Side-chain replacements in an antibody Fv designed against TerB

The target was the tellurite resistance protein TerB from Dyadobacter.

Target sequence: MKHSNLFAYVELSKFVEGLTLDPNRCRADLLSMHAYFKIIPSRMFSDKLAPEWDDLCNTVTRSGIAYDDEGRVMMNAVKNTIGQMSKDECLEIAERIVLLKQKVDDEF

Starting Fv, with VH and VL each numbered sequentially: VH: QVQLVQSGAEVKKPGASVKVSCKASGFTFLIIEIHWVRQAPGQGLEWMGYIILNQGYTKYNEKFKGKATMTSDTSASTAYMELSSLRSDDTAVYYCARLLLIKGSGNYWGQGTTVTVSS VL: DIVMTQSPSTLSASVGDRVTITCKASQSIGSKLAWYQQKPGKAPKLLISDASTLQSGVPSRFSGSGSGTEFTLTISSLQPDDFATYFCQQYGSRSITFGQGTKLEIK

Computed backbone of the complex, before any changes:
Amino acid sequence: MKHSNLFAYVELSKFVEGLTLDPNRCRADLLSMHAYFKIIPSRMFSDKLAPEWDDLCNTVTRSGIAYDDEGRVMMNAVKNTIGQMSKDECLEIAERIVLLKQKVDDEF
Amino acid sequence: QVQLVQSGAEVKKPGASVKVSCKASGFTFLIIEIHWVRQAPGQGLEWMGYIILNQGYTKYNEKFKGKATMTSDTSASTAYMELSSLRSDDTAVYYCARLLLIKGSGNYWGQGTTVTVSS
Amino acid sequence: DIVMTQSPSTLSASVGDRVTITCKASQSIGSKLAWYQQKPGKAPKLLISDASTLQSGVPSRFSGSGSGTEFTLTISSLQPDDFATYFCQQYGSRSITFGQGTKLEIK
Repeated sequence: MKHSNLFAYVELSKFVEGLTLDPNRCRADLLSMHAYFKIIPSRMFSDKLAPEWDDLCNTVTRSGIAYDDEGRVMMNAVKNTIGQMSKDECLEIAERIVLLKQKVDDEF
Repeated sequence: QVQLVQSGAEVKKPGASVKVSCKASGFTFLIIEIHWVRQAPGQGLEWMGYIILNQGYTKYNEKFKGKATMTSDTSASTAYMELSSLRSDDTAVYYCARLLLIKGSGNYWGQGTTVTVSS
Repeated sequence: DIVMTQSPSTLSASVGDRVTITCKASQSIGSKLAWYQQKPGKAPKLLISDASTLQSGVPSRFSGSGSGTEFTLTISSLQPDDFATYFCQQYGSRSITFGQGTKLEIK
């Protein structure tokens, strides 16, 4: 059975260190840390936990890429999606990331 | 505001079981991780494990596997811990708590549930 | 499991004294250490997280220091409300462990 590797462990830990579980701060934190959703591929997680990361990534990209009137990229899918979420939704995303990190830690 | 409220004190005989509840309130749209901690009379704190309320994910301290069973009812925002095959040395106060010490996270404890196991 | 060893087990002191309680971890936990105060019949109250971060509403006479394996809680000028039992807790590993406690008694 495949376990999460050190890359997922380290990068997810860095992501969590950038988060504050406060509804007034979660959006800003997620926006500043948005690249972690791209940097950490789901294959770096255990078979048990990879679906949770996939679902997180799908949730934070659900609004798609934002384009301008000339078809140029204005915002990547993560920034576009997080920008449209409510404060409570952002807090839920941050909490999911923190708890996924705990589950990865539990595997080590 | 944010509260963890536990069920009342229990007196049990050896061999019985007990189920302690912990209701979380004041949380909105949060995934709630609830830890269970026991404290025998005159003793220190002993971590038993945690449950993630809305997911049912559990992690047990190995010492309590087979003794404790953690469950949850997401619709009631309630965690449960059942202790089986009670012995006199299971006499303790049992706390539920949120112990996730991340920036912005709160630290919250239930009031404790006294379980007394006597012949 | 990471074993947390507190010293002393019991400490007698007078109002106005400076007291220090030590907690040692069996392996490095970085700064992932919390201090709690517990009074009889009550749940523990968090005083300090991340080794040195004072919690909101906790008097400034409380302070924490240390990293790695050695940590201290200091009360700079003991007040009557401070007589209680103090626990350290590590959260630097998969399993949470607590120190055995230090009972701070009035002399």

None of these antibodies was made or assayed, so every structure and binding effect described here is a prediction.

The first variant, VH S105E, ranked far lower than the starting design. Ser105 in CDR-H3 had only grazed the target's Leu21, and with glutamate there the complex could not be modelled reliably. A larger, charged side chain may have been hard to accommodate beside that hydrophobic residue.

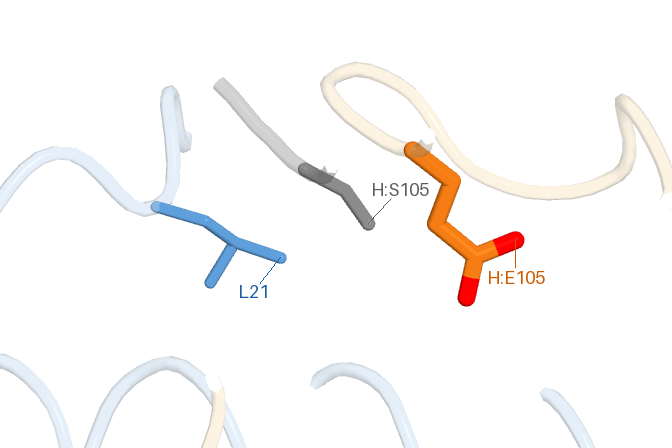
VH S105E near Leu21, with the old side chain in gray, the new one in orange and the target in blue. Only one of the repeated predictions is pictured each time, with dashes for its possible hydrogen bonds; some don't hold up in repeat predictions, and the text doesn't count them.

VH Y57K, in CDR-H2, was predicted to bind much worse. The tyrosine had rested against the target's Lys103 and hydrogen-bonded to its Asp106, whereas the variant had no dependable binding mode. Lysine probably sacrificed the ring's packing while bringing two positive charges together.

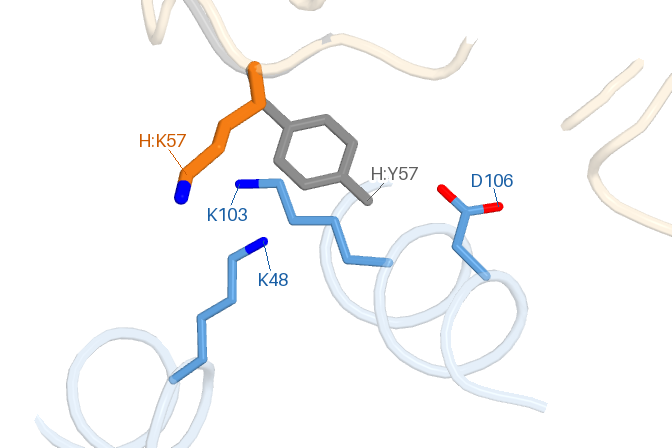
VH Y57K laid onto the earlier pose, with target Lys48, Lys103 and Asp106.

With VL R94S, in CDR-L3, predicted affinity was far higher. Arginine had lain across the target's Asp105, Asp106 and Phe108, bonding to the backbone of the last two. Serine simply hydrogen-bonded to Asp106, which suggests that a small polar group fitted better despite touching less of the target. This variant became the current lead.

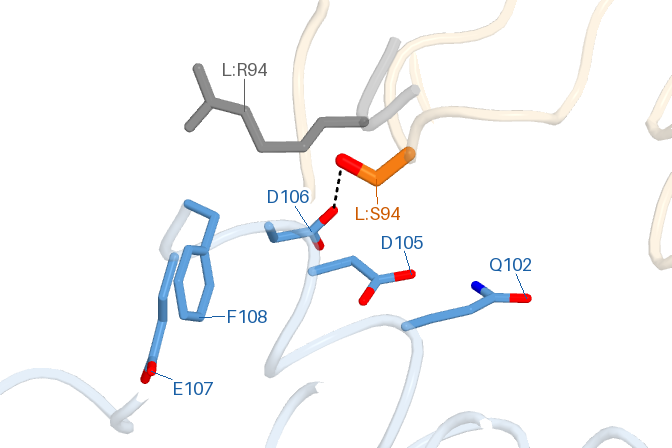
VL R94S with target Gln102, Asp105, Asp106, Glu107 and Phe108.

Pairing VH Y50Q with VH I102V had a strongly negative predicted effect relative to the current lead. In CDR-H2, position 50 traded its hydrogen bond with target Asp106 for one with Gln102, and VH Glu33 lost its own bond to that glutamine. In CDR-H3, valine preserved the isoleucine's contacts with target Leu21 and Val98. The rearranged bonds seemed the likelier cause, though neither replacement was tried alone.

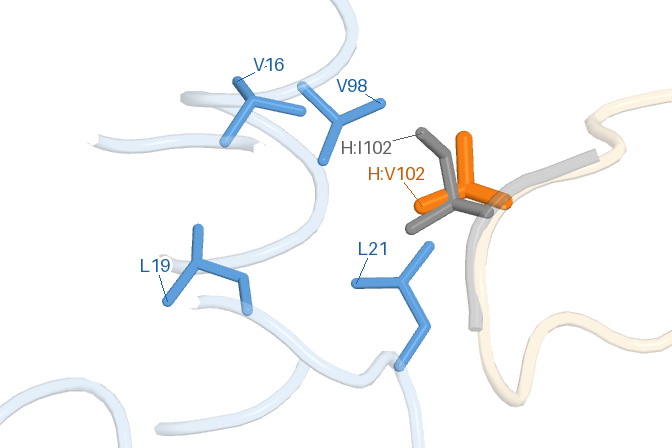
VH I102V with target Val16, Leu19, Leu21 and Val98.

A variant carrying VH L100D and VL S94A ranked far lower and could not be placed on the target with confidence. Leu100 in CDR-H3 had packed against target Val98, a poor partner for aspartate, while alanine lacked the hydroxyl that bonded to target Asp106. Either change could have been responsible.

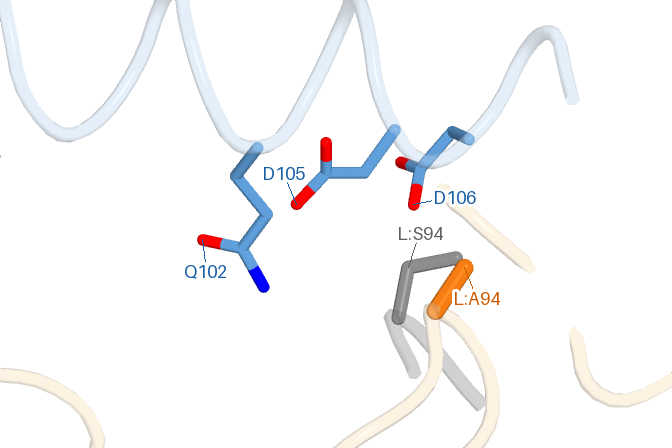
VL S94A with target Gln102, Asp105 and Asp106.

Together, VH T28L and VH G104L were predicted to diminish binding. Position 28 in CDR-H1 lost its faint contact with target Leu91, while Leu104 in CDR-H3 packed against target Leu21, which glycine had only brushed. VH Lys59, Leu101 and Ile102 also gained contacts, but VH Glu33 let go of target Leu99 and Gln102, and VH Leu100 of Val98. The losses apparently outweighed the gains.

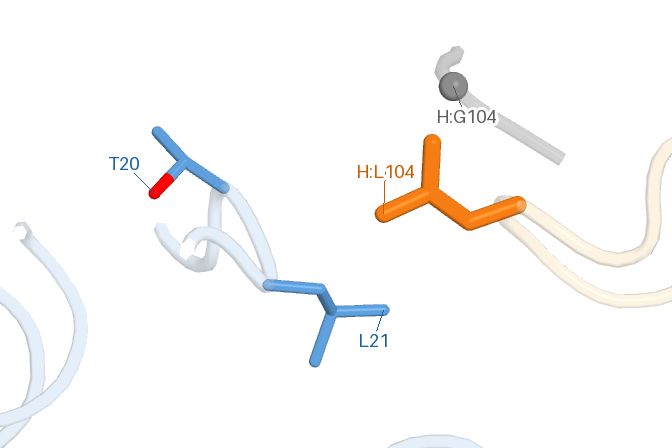
VH G104L with target Thr20 and Leu21, the old binder laid onto the new pose.

Predicted affinity was much lower for VH R98M combined with VL S94F, and no reliable pose emerged. Methionine could not keep the salt bridge from Arg98 in CDR-H3 to target Glu95. Phenylalanine, meanwhile, put a bulky ring where serine had bonded to target Asp106. The two effects could not be separated.

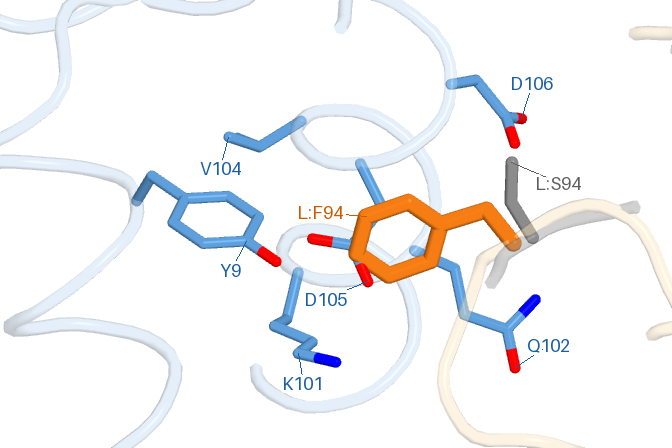
VL S94F laid onto the earlier pose, with target Tyr9, Lys101, Gln102, Val104, Asp105 and Asp106.

The CDR-H3 replacements VH K103L and VH S105Y gave a variant that ranked lower. Lys103 had touched target Thr20 and hydrogen-bonded to the backbones of Glu17 and Leu21. Leucine instead packed against target Leu21, Glu95 and Val98, and the tyrosine met Leu21 and bonded to Glu95. The antibody shifted, however, and VH Ile31 and Glu33 lost contacts, so the new packing seems to have cost some of the existing fit.

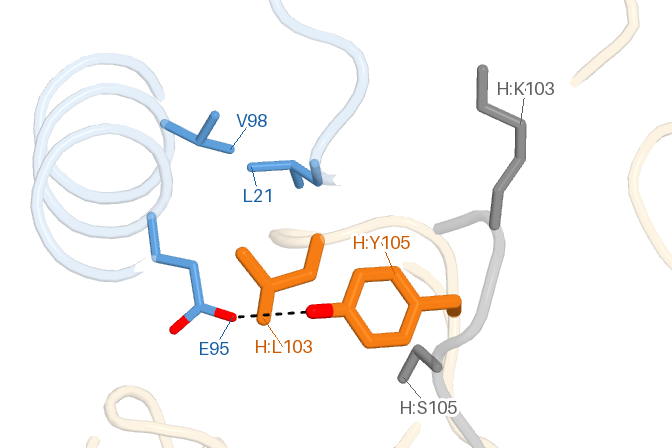
VH K103L and S105Y with target Leu21, Glu95 and Val98, the old binder laid onto the new pose.

For VH Y50L plus VL K32Y, the predicted effect was strongly negative, and the binding mode became uncertain. Leucine could not reproduce the hydrogen bond from VH Tyr50 to target Asp106, nor could tyrosine replace the salt bridge from Lys32 in CDR-L1 to target Glu17. Leaving both acidic residues without these partners was a plausible cause.

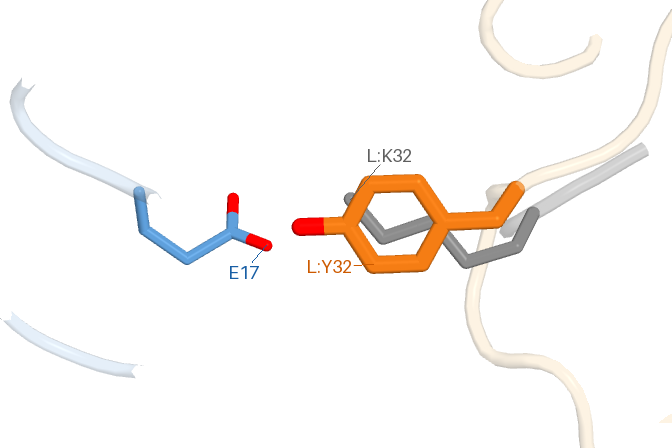
VL K32Y laid onto the earlier pose, with target Glu17.

The variant with VH Y57R and VL S94D was predicted to bind far worse and had no trustworthy pose. Charge repulsion may have contributed at both sites: arginine replaced a ring lying on target Lys103, and aspartate replaced a serine bonded to target Asp106.

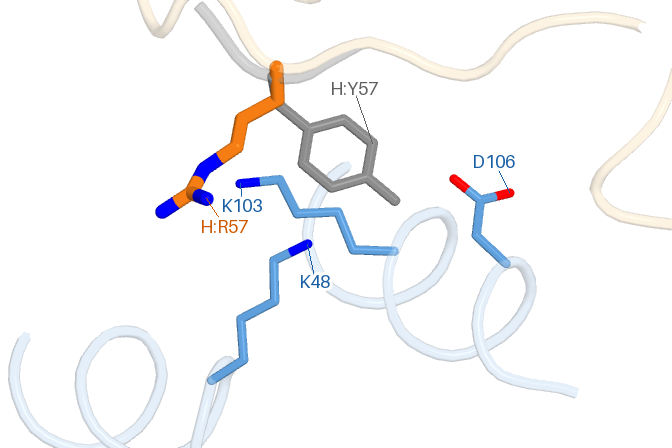
VH Y57R laid onto the earlier pose, with target Lys48, Lys103 and Asp106.

On its own, VH I52M in CDR-H2 ranked far lower. Methionine still touched target Leu99, and VH Lys59 gained a salt bridge to target Asp106, but VH Ile31 and Glu33 lost their packing on Arg96 and Leu99, respectively. Isoleucine's branched shape may have mattered, although the contacts did not readily explain so large a drop.

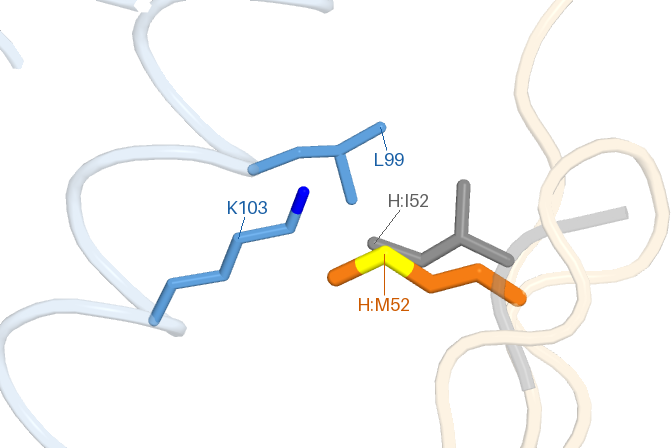
VH I52M with target Leu99 and Lys103.

VH Q55I, in the same loop, was predicted to diminish binding sharply. Glutamine had hydrogen-bonded to target Lys103, and the variant found no convincing position on the target. This site probably needed a polar partner for the lysine's amino group.

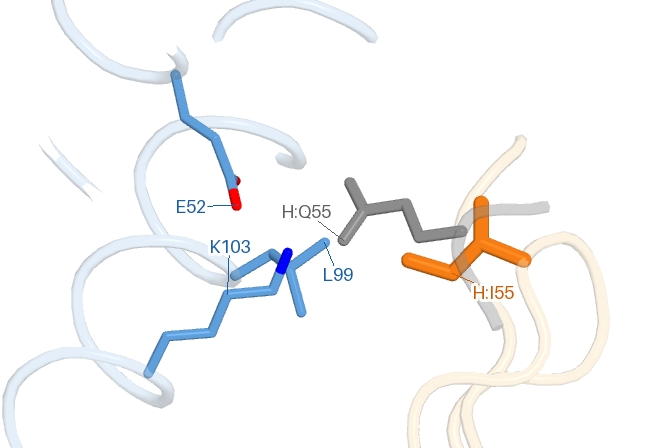
VH Q55I with target Glu52, Leu99 and Lys103.

With VH Y57V and VH K59Q, both in CDR-H2, predicted affinity was far lower and the pose was unreliable. Both original residues had contacted target Asp106, and the tyrosine had also packed against Lys103. Valine, like lysine and arginine before it, lacked the aromatic ring and hydroxyl, though losing a positive charge at VH position 59 may also have hurt.

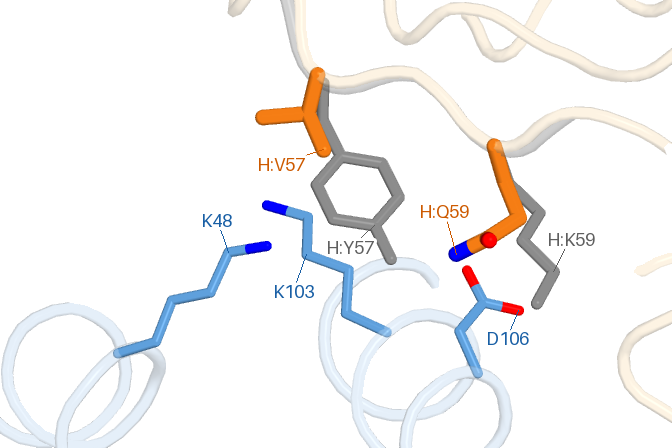
VH Y57V and K59Q laid onto the earlier pose, with target Lys48, Lys103 and Asp106.

Combining VH E33D and VH Y50F had a large negative predicted effect and left the complex poorly defined. Glu33 in CDR-H1 had touched target Leu99 and bonded to Gln102, and aspartate shortened its reach. Phenylalanine removed the hydroxyl that bonded to target Asp106. Every replacement of VH Tyr50 had removed that group, which hinted at its importance, but each came with a second change.

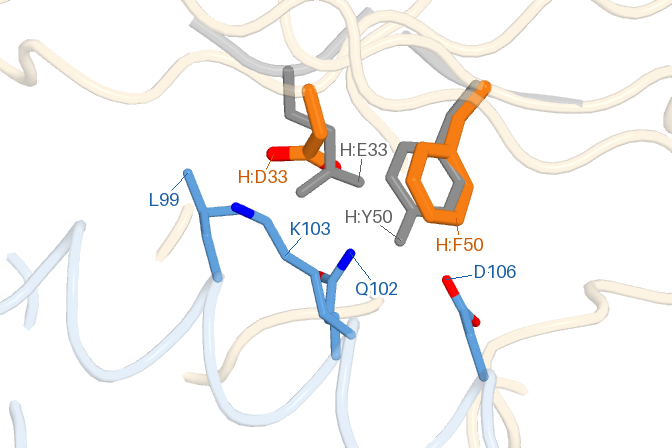
VH Y50F and E33D laid onto the earlier pose, with target Leu99, Gln102, Lys103 and Asp106.

The variant with VH T28I and VH Q55D ranked higher. Isoleucine packed against target Pro23 and Leu91, where threonine had hardly reached the latter. Aspartate turned the hydrogen bond with target Lys103 into a salt bridge, despite sitting near the like charge of target Glu52. Either gain could have explained the result, and both replacements joined VL R94S in the current lead.

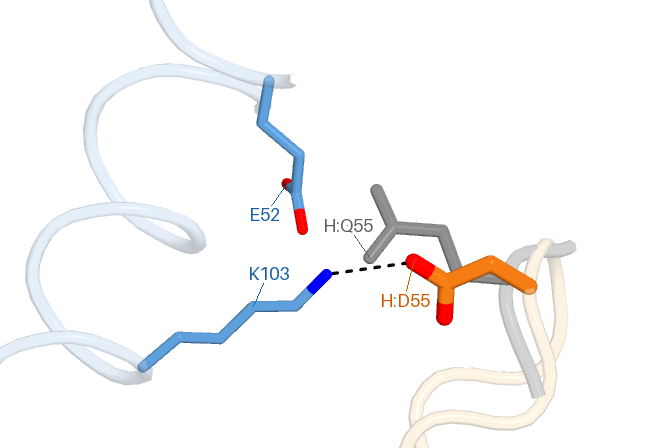
VH Q55D with target Glu52 and Lys103.

Adding VH I31V and VH E33A, both in CDR-H1, was predicted to boost binding. Ile31 had touched target Glu95, Arg96 and Leu99, whereas valine touched Glu92 and Arg96. Alanine gave up the bond to target Gln102 and only skimmed Leu99. Nearby, VH Ile28 moved from target Pro23 and Leu91 to Asp88, VH Phe29 exchanged Leu21 for Glu92, and VH Arg98 regained its salt bridge to Glu95. Smaller side chains, or less negative charge facing an acidic helix, may have let the loops settle better. Both replacements were kept.

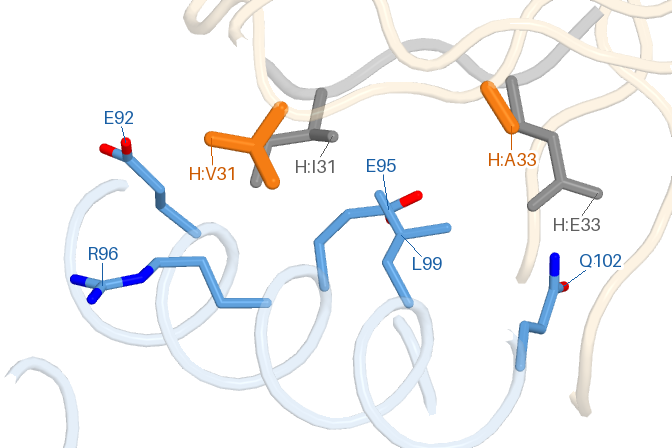
VH I31V and E33A with target Glu92, Glu95, Arg96, Leu99 and Gln102.

The best design overall carried VH T28I, I31V, E33A and Q55D together with VL R94S. It ranked far higher than the start, and its interface was predicted with confidence.

Final sequence: VH: QVQLVQSGAEVKKPGASVKVSCKASGFIFLVIAIHWVRQAPGQGLEWMGYIILNDGYTKYNEKFKGKATMTSDTSASTAYMELSSLRSDDTAVYYCARLLLIKGSGNYWGQGTTVTVSS VL: DIVMTQSPSTLSASVGDRVTITCKASQSIGSKLAWYQQKPGKAPKLLISDASTLQSGVPSRFSGSGSGTEFTLTISSLQPDDFATYFCQQYGSSSITFGQGTKLEIK

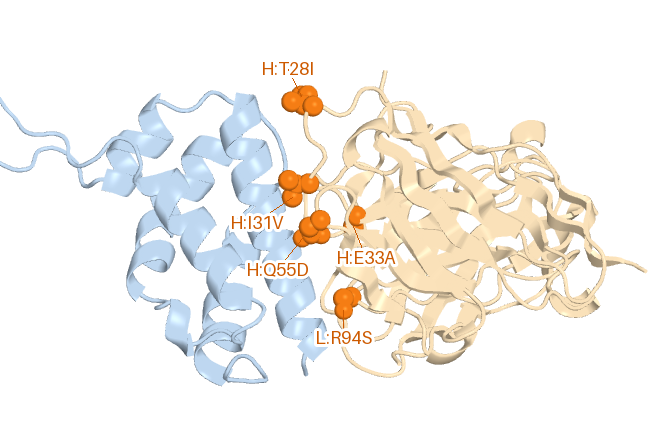
The final complex, with the target in pale blue, the binder in pale orange and the side chains changed from the start as orange spheres.

Overall, the predictions favored a binder that met the target's C-terminal helix with well-matched polar groups. Target Asp106 took hydrogen bonds from VH Tyr50, VH Tyr57 and a small serine at VL position 94, the only gain traced to a single replacement. Opposite charges paired VH Asp55 with target Lys103, VH Arg98 with Glu95 and, off that helix, VL Lys32 with Glu17. The target's hydrophobic patch suited branched aliphatic side chains, with VH Ile52 on Leu99, VH Leu101 on Val98, and VH Ile102 on Leu19, Leu21 and Val98. In CDR-H1, the preferred combination packed Ile28, Phe29 and Val31 along the helix and kept position 33 small.

The predictions argued against replacing either CDR-H2 tyrosine, and against methionine at VH 52, isoleucine at VH 55, glutamate at VH 105 or arginine at VL 94. They also disfavored variants that removed salt bridges or put large hydrophobic residues at VH 103 to 105, where new contacts came with losses elsewhere.